User: The target is small ribosomal subunit protein uS7c from Pleurastrum terricola.

Target sequence: MSRRRTPKKRVIAPDALYNSVLVHTIVNHLMKKGKKSLAYMMFYETLSEIKQKTEQDPLEVIQKAVNNVRPLVIVKSRRVSGSTRQVPLSVDYEIGVALAIRWILAACRKRVGKSMISKMTNEFLDASKNIGNAIRKKDEIAKMAQANRAYARF

Starting minibinder: GDDDDESLEALGEKLLKGAKDFLKALFTKSKKKKKKAAKKFEKAIDKAMKKLKKEIKENGDDDDTDDLAALVVTKKRIHKKLEHYGVNQ

Predicted complex (target, then binder):
């Protein structure tokens, strides 16, 4: 590492937090055709919008949104006695976080609005309040798992 | 000249730095810091828009058109945020 960058400057929570695995994961799901810097810019602008609207640390809002959407259980299609069934499976934390981010971004893309920045702002805000399309997706999956609990394995 | 033949990757890094610095400024109470960070971010946006417009004219890539639209939106929202925080422009 170049001596120019060492030691790392301690930056107020937003910079340290924005280099987190969560930010990286969200941007990777957002990125299209390898345009990493533009995806990062769009996400940071989304964080700026959330800051303006809530006057809270936007990463706390994002974290709460992801935690609220994160599933504890999913269903997987399996063949059981010649029939395809939706078998409930428990989900570990890391897989659950990835699913939450995927569902949030899919919900953003389905929202009515002119810009992806606006769509992300509103979906993350709604998810942090435990409402919105990503939460409905999580609830749908939870209901499916409950309906098929007879096939569950512990 | 001073166009510098900067790659889109190099301009992208300036965009990212501008976005990060502007967000940091929103956590401060200083209207001067917000205004300064916004000006730097806008300058990076304007350079990237100029590069993208040139490439769209030469290649006609629809993905670059979407990127240009995103930059236009971002620039507009910088001004809205400055207005929200009472920063004179």
């Amino acid at each position: 590492m170049s001596r120019r960058r060492t030691p790392k400057k301690r930056v107020i929570a937003p910079d340290a937090l924005y280099n987190s695995v969560l930010v990286h994961t969200i941007v990777n799901h957002l990125m299209k055709k390898g345009k990493k810097s533009l995806a990062y810019m769009m996400f940071y602008e989304t964080l700026s919008e959330i800051k303006q609207k809530t006057e809270q640390d936007p990463l706390e809002v994002i974290q709460k949104a992801v935690n609220n959407v994160r599933p504890l259980v999913i269903v997987k299609s399996r063949r059981v006695s010649g029939s395809t069934r939706q078998v409930p499976l428990s989900v570990d934390y890391e897989i659950g976080v990835a699913l939450a981010i995927r569902w949030i971004l899919a919900a953003c893309r389905k929202r009515v609005g002119k810009s992806m920045i606006s769509k992300m702002t509103n979906e993350f805000l709604d998810a942090s309040k435990n409402i919105g399309n990503a939460i409905r997706k999580k609830d749908e999956i939870a209901k499916m798992a409950q309906a098929n609990r007879a096939y569950a394995r512990f | 000249g001073d166009d510098d033949d900067e790659s889109l990757e190099a301009l992208g890094e300036k965009l990212l730095k501008g976005a990060k610095d502007f967000l940091k400024a929103l956590f401060t109470k200083s209207k001067k810091k917000k205004k300064k960070a916004a000006k730097k971010f806008e300058k990076a946006i304007d350079k990237a828009m100029k590069k993208l417009k040139k490439e769209i004219k030469e290649n006609g890539d629809d993905d670059d058109t979407d990127d240009l639209a995103a930059l236009v939106v971002t620039k507009k929202r910088i001004h809205k945020k400055l207005e929200h925080y009472g920063v004179n422009q």

All structures and binding effects here come from computation rather than measurement. What does H to Q at position 84 of the binder do?

Model: It is predicted to weaken binding greatly. In helix 3, H84 rests against target Q52. Glutamine keeps that contact and adds a hydrogen bond, but neighboring binder Y85 loses its bond to target E55. The flat ring may support this patch better.

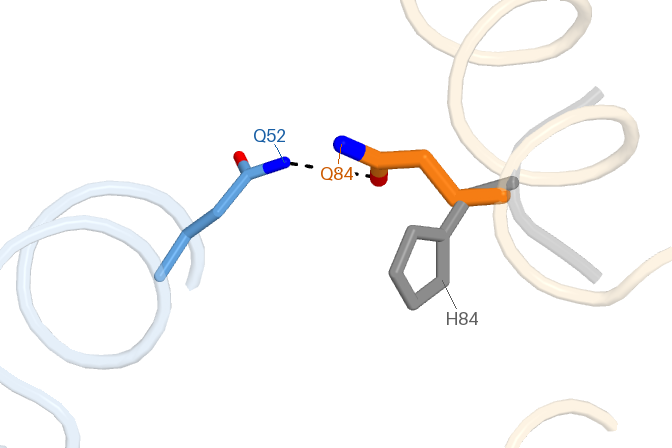
H to Q at position 84 by target Q52, with the old binder overlaid on the new pose (old side chain gray, new orange, target blue). Only one of the repeated predictions is pictured each time, with dashes for its possible hydrogen bonds; the text counts only contacts that most of the models share.

User: What about L to M at position 23?

Model: Predicted binding becomes much weaker. L23, in helix 1, nestles against target Y44, L47 and S48. Methionine trades target Y44 for Y18, and binder A19 and F41 lose target M41. Leucine's branched shape probably seats the helix better.

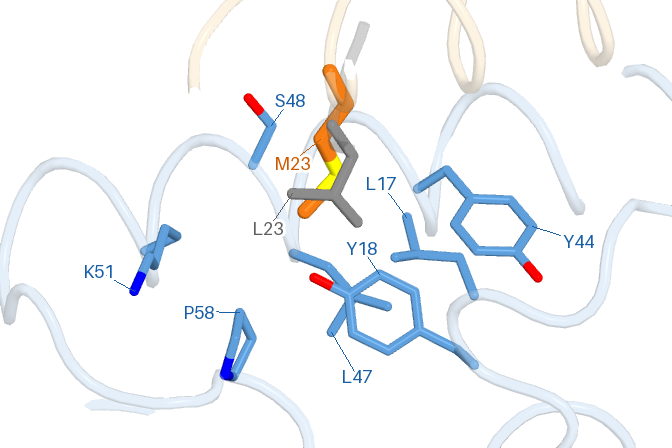
L to M at position 23, with target Y18, Y44, L47 and S48.

User: And L to A at position 23 with K to M at position 81?

Model: The pair is predicted to weaken binding sharply, and no reliable arrangement emerges. Alanine removes most of the leucine's hydrophobic bulk, while methionine in helix 3 cannot form K81's salt bridges to target E45 and E49. Either loss could be responsible.

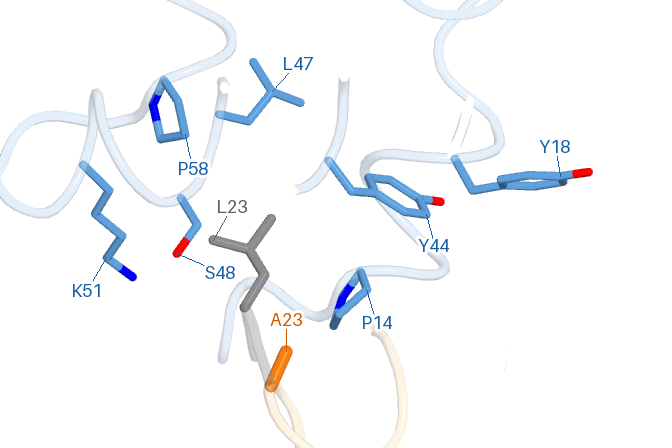
L to A at position 23, with target Y44, L47 and S48.

User: How does L to F at position 15 fare?

Model: A large loss of binding is predicted. L15, in helix 1, lies against target M41, whereas the variant cannot be placed with confidence. The rigid ring may be too bulky there.

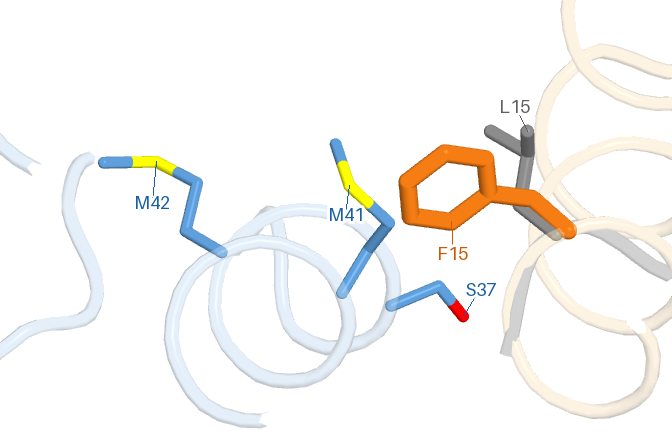
L to F at position 15 near target M41, with the variant overlaid on the earlier pose.

User: What happens with K to R at position 20?

Model: This replacement is predicted to weaken binding. Arginine keeps lysine's charge and its contact from helix 1 to target Y44, and also reaches target Y18. The contacts do not explain the loss.

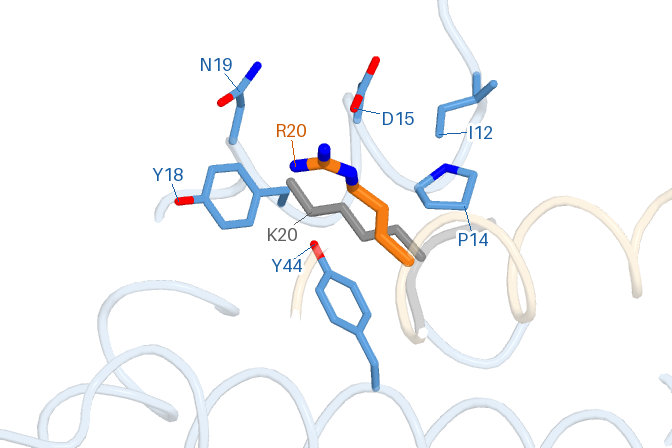
K to R at position 20, with target Y18 and Y44.

User: How about D to N at position 64 with K to L at position 81?

Model: Together they are predicted to weaken binding. Asparagine reduces a salt bridge with target K35 to a hydrogen bond. Leucine gives up the bridges to target E45 and E49, touching target Q52 instead. Lost charge pairing along helix 3 is a plausible cause, though neither replacement is isolated. The starting design remains the baseline.

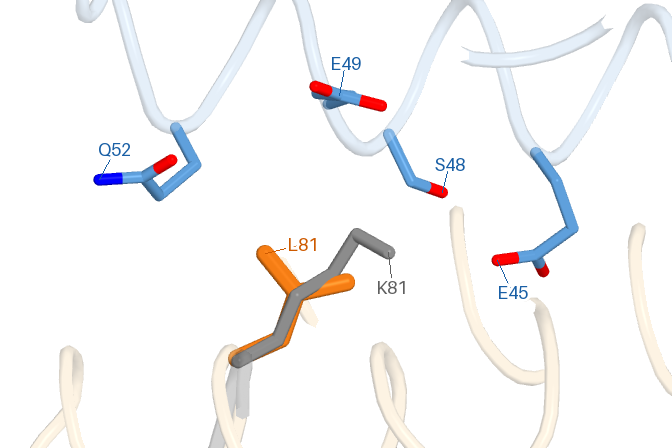
K to L at position 81, with target E45, E49 and Q52.

User: What does A to I at position 19 do?

Model: Predicted binding is essentially unchanged. Alanine in helix 1 touches target M41, and isoleucine extends to target Y44 and E45 as well. However, binder L23, L26 and F27 lose contacts farther along the helix, perhaps offsetting the gain. The replacement is not kept.

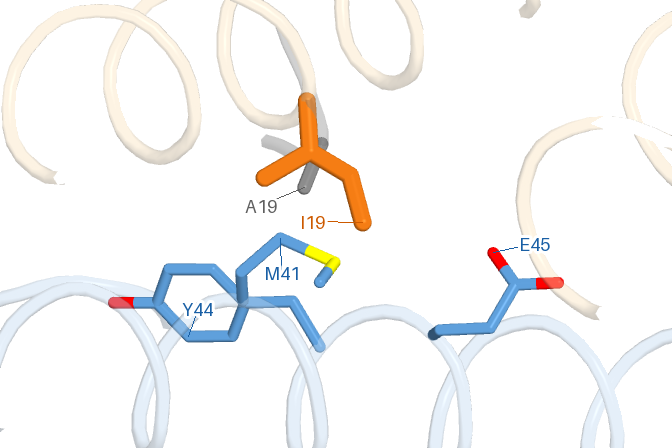
A to I at position 19, with target M41, Y44 and E45.

User: And G to F at position 12?

Model: It is predicted to strengthen binding. Glycine in helix 1 only grazes target S37, whereas phenylalanine lies against target K35 and L38. Binder L16 also gains target S37 and M41, although binder L23 loses some contact. Covering the nonpolar surface of target L38 probably helps, as may replacing a flexible glycine within a helix. This variant becomes the baseline.

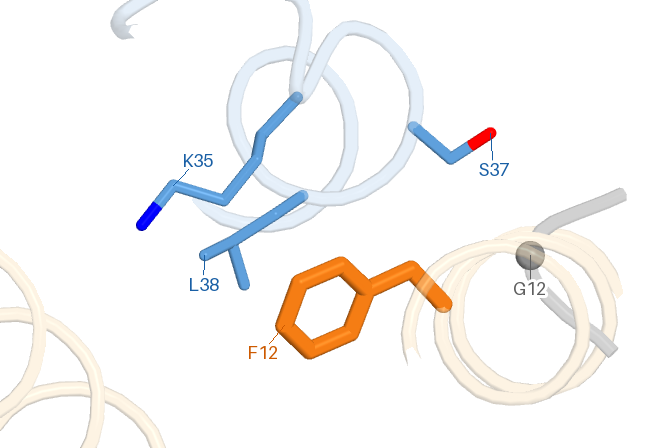
G to F at position 12, with target K35, S37 and L38.

User: What about L to W at position 15?

Model: Binding is predicted to weaken severely, with no dependable placement of the binder. Both aromatic replacements fare poorly here, suggesting that the space beside target M41 suits leucine but not a large ring.

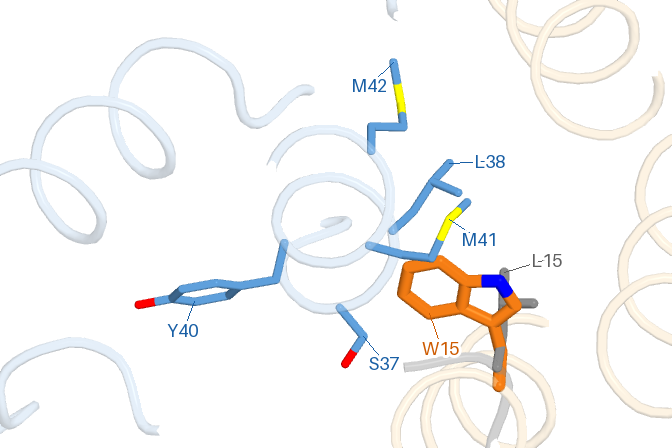
L to W at position 15 near target M41, with the variant overlaid on the earlier pose.

User: How does A to L at position 19 with V to A at position 73 fare?

Model: The combination is predicted to weaken binding substantially. Leucine engages target M41 and Y44, where this baseline's alanine only skims target M41 and E45. In helix 3, alanine gives up most of valine's contact with target S115, and binder K81 loses its bridge to target E45. Isoleucine is tolerated at 19, so bulk alone seems an unlikely explanation, but the two effects cannot be separated.

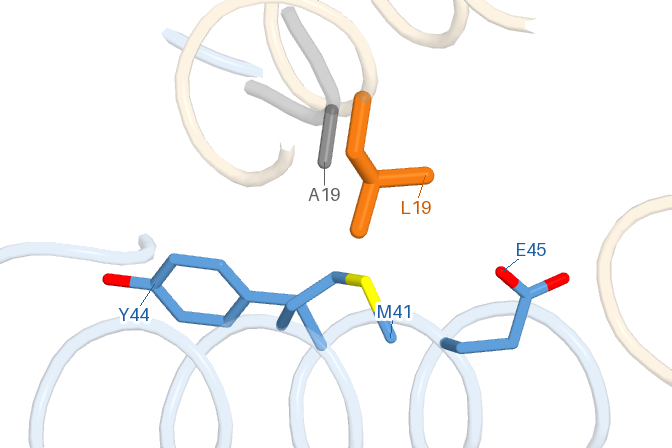
A to L at position 19, with target M41, Y44 and E45.

User: What happens with F to L at position 12?

Model: No real change in binding is predicted. Leucine meets target K35 and L38 just as phenylalanine does, so an aromatic ring appears unnecessary. The baseline keeps F12.

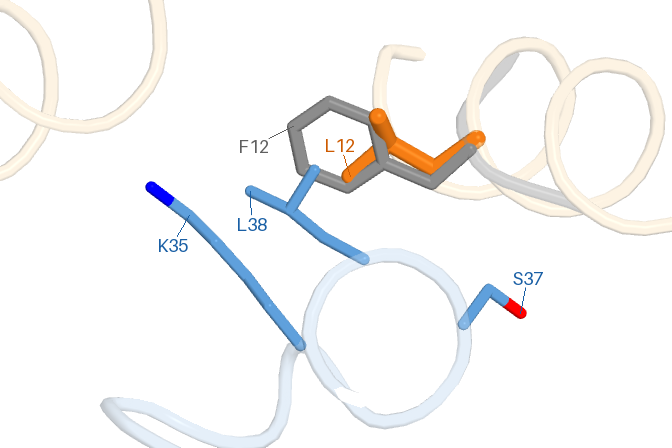
F to L at position 12, with target K35 and L38.

User: And F to I at position 12 with K to R at position 81?

Model: These are predicted to weaken binding considerably. Isoleucine keeps target L38 but trades target K35 for S37. Arginine bridges both target E45 and E49, where this baseline's lysine bridges only E45. Meanwhile, binder L16 loses target M41 and binder R77 loses packing against target E49. Either new shape might shift the helices, but the contacts leave the cause open.

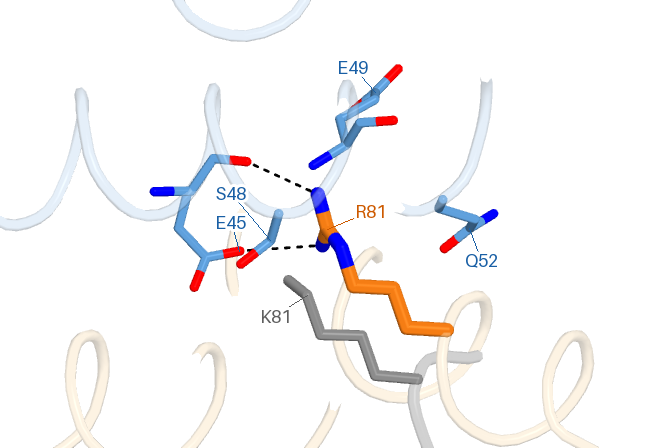
K to R at position 81, with target E45, S48 and E49.

User: What does F to M at position 27 do?

Model: Predicted binding stays about level. F27 in helix 1 touches the target in the starting design, but in this baseline neither it nor methionine makes a consistent contact, which may explain the indifference. F27 stays.

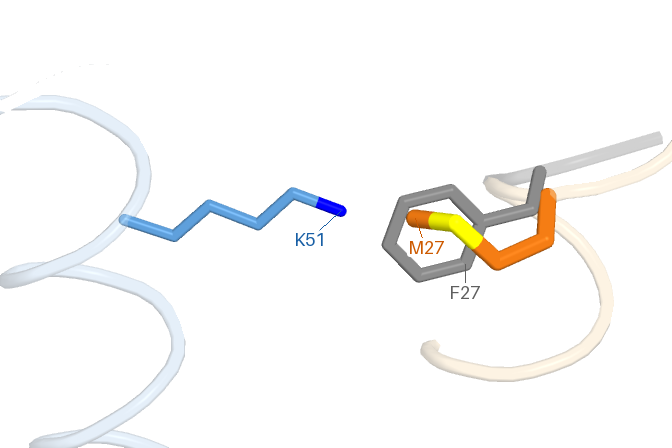
F to M at position 27, with target K51.

User: How about K to Q at position 81?

Model: It is predicted to leave binding much the same. The salt bridge to target E45 gives way to a hydrogen bond with target S48. A positive charge therefore seems dispensable here, at least when a polar contact replaces it. The baseline retains K81.

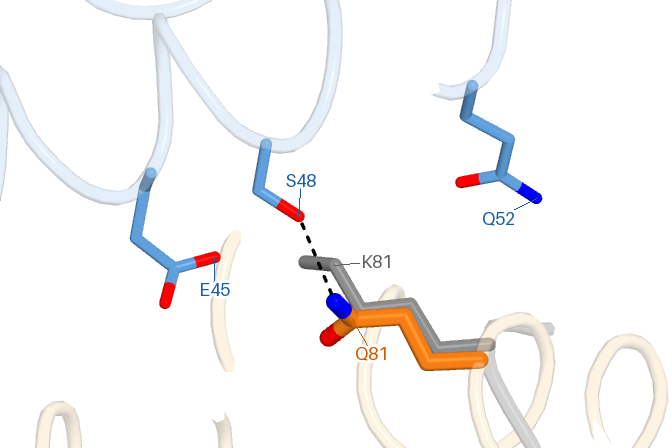
K to Q at position 81, with target E45 and S48.

User: What about L to E at position 16 with T to L at position 74?

Model: The pair is predicted to strengthen binding. In helix 1, glutamate keeps leucine's contacts with target S37, Y40 and Y44 and adds a hydrogen bond to S37, but lets go of target M41. From helix 3, L74 reaches that methionine while keeping threonine's contact with target E45. Binder A19 and L23 gain contacts too, though binder F12 loses target K35.

The arrangement plausibly matches polar with polar and hydrophobic with hydrophobic, but neither replacement can be credited alone. Both enter the baseline.

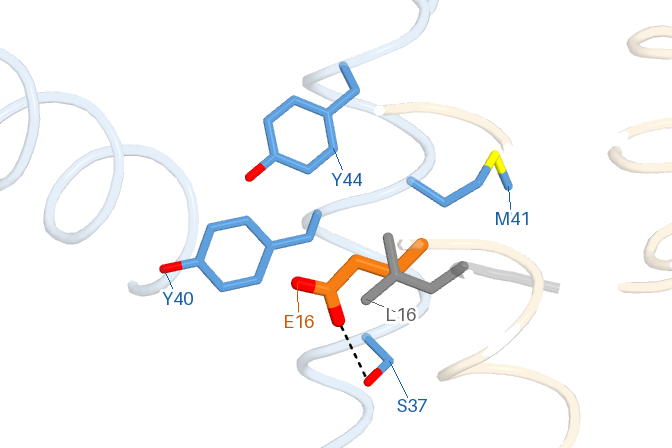
L to E at position 16, with target S37, Y40, M41 and Y44.

User: And F to K at position 27 with Y to K at position 85?

Model: A steep drop in binding is predicted, and the binder's position becomes uncertain. In this baseline, F27 rests against target K51 and P58, while Y85 in helix 3 touches target Q52 and hydrogen-bonds to target E55. The lysines remove both rings, and K27 might be repelled by target K51. Their separate effects are unknown.

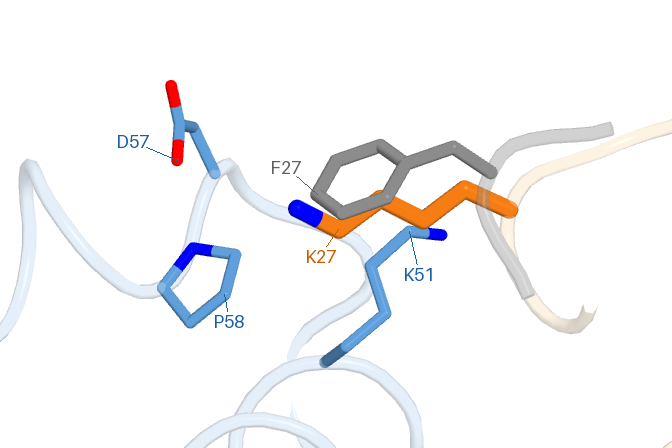
F to K at position 27 near target K51, D57 and P58, with the variant overlaid on the earlier pose.

User: Which design comes out best?

Model: The one carrying G to F at position 12, L to E at position 16 and T to L at position 74. It is predicted to bind far more strongly than the start, with a confidently modelled interface.

Final sequence: GDDDDESLEALFEKLEKGAKDFLKALFTKSKKKKKKAAKKFEKAIDKAMKKLKKEIKENGDDDDTDDLAALVVLKKRIHKKLEHYGVNQ

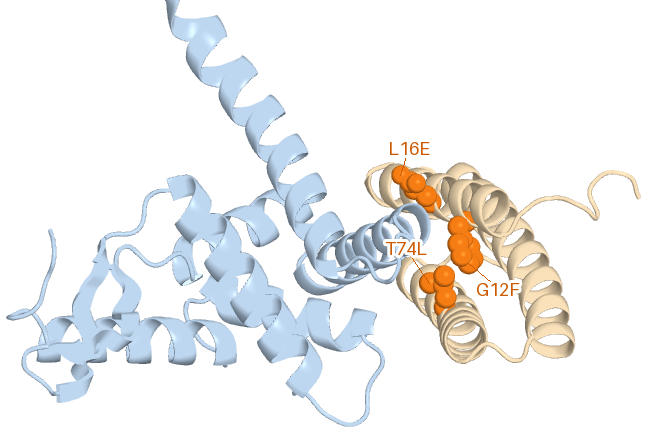
The final complex, with the target pale blue, the binder pale orange and the changed side chains as orange spheres.

User: What does this target want from a binder?

Model: The predictions favor hydrophobic cover along the target helix bearing L38, M41, Y44 and L47. That means phenylalanine or leucine at binder position 12, leucine at 15 and 23, and L74 together with a polar E16 beside target S37. Alanine suffices at 19, and lysine is preferred to arginine at 20.

Around this core, binder D63 and D67 pair with target K33 and K35, and binder R77 and K81 with target E49 and E45, though glutamine also serves at 81. Binder H84 and Y85 cover target Q52, with Y85 also bonding to target E55.

The predictions argue against large rings at binder position 15, methionine at 23, glutamine at 84, and lysines at 27 and 85 together. They also favor preserving the overall fit, since an added local contact often accompanies losses elsewhere.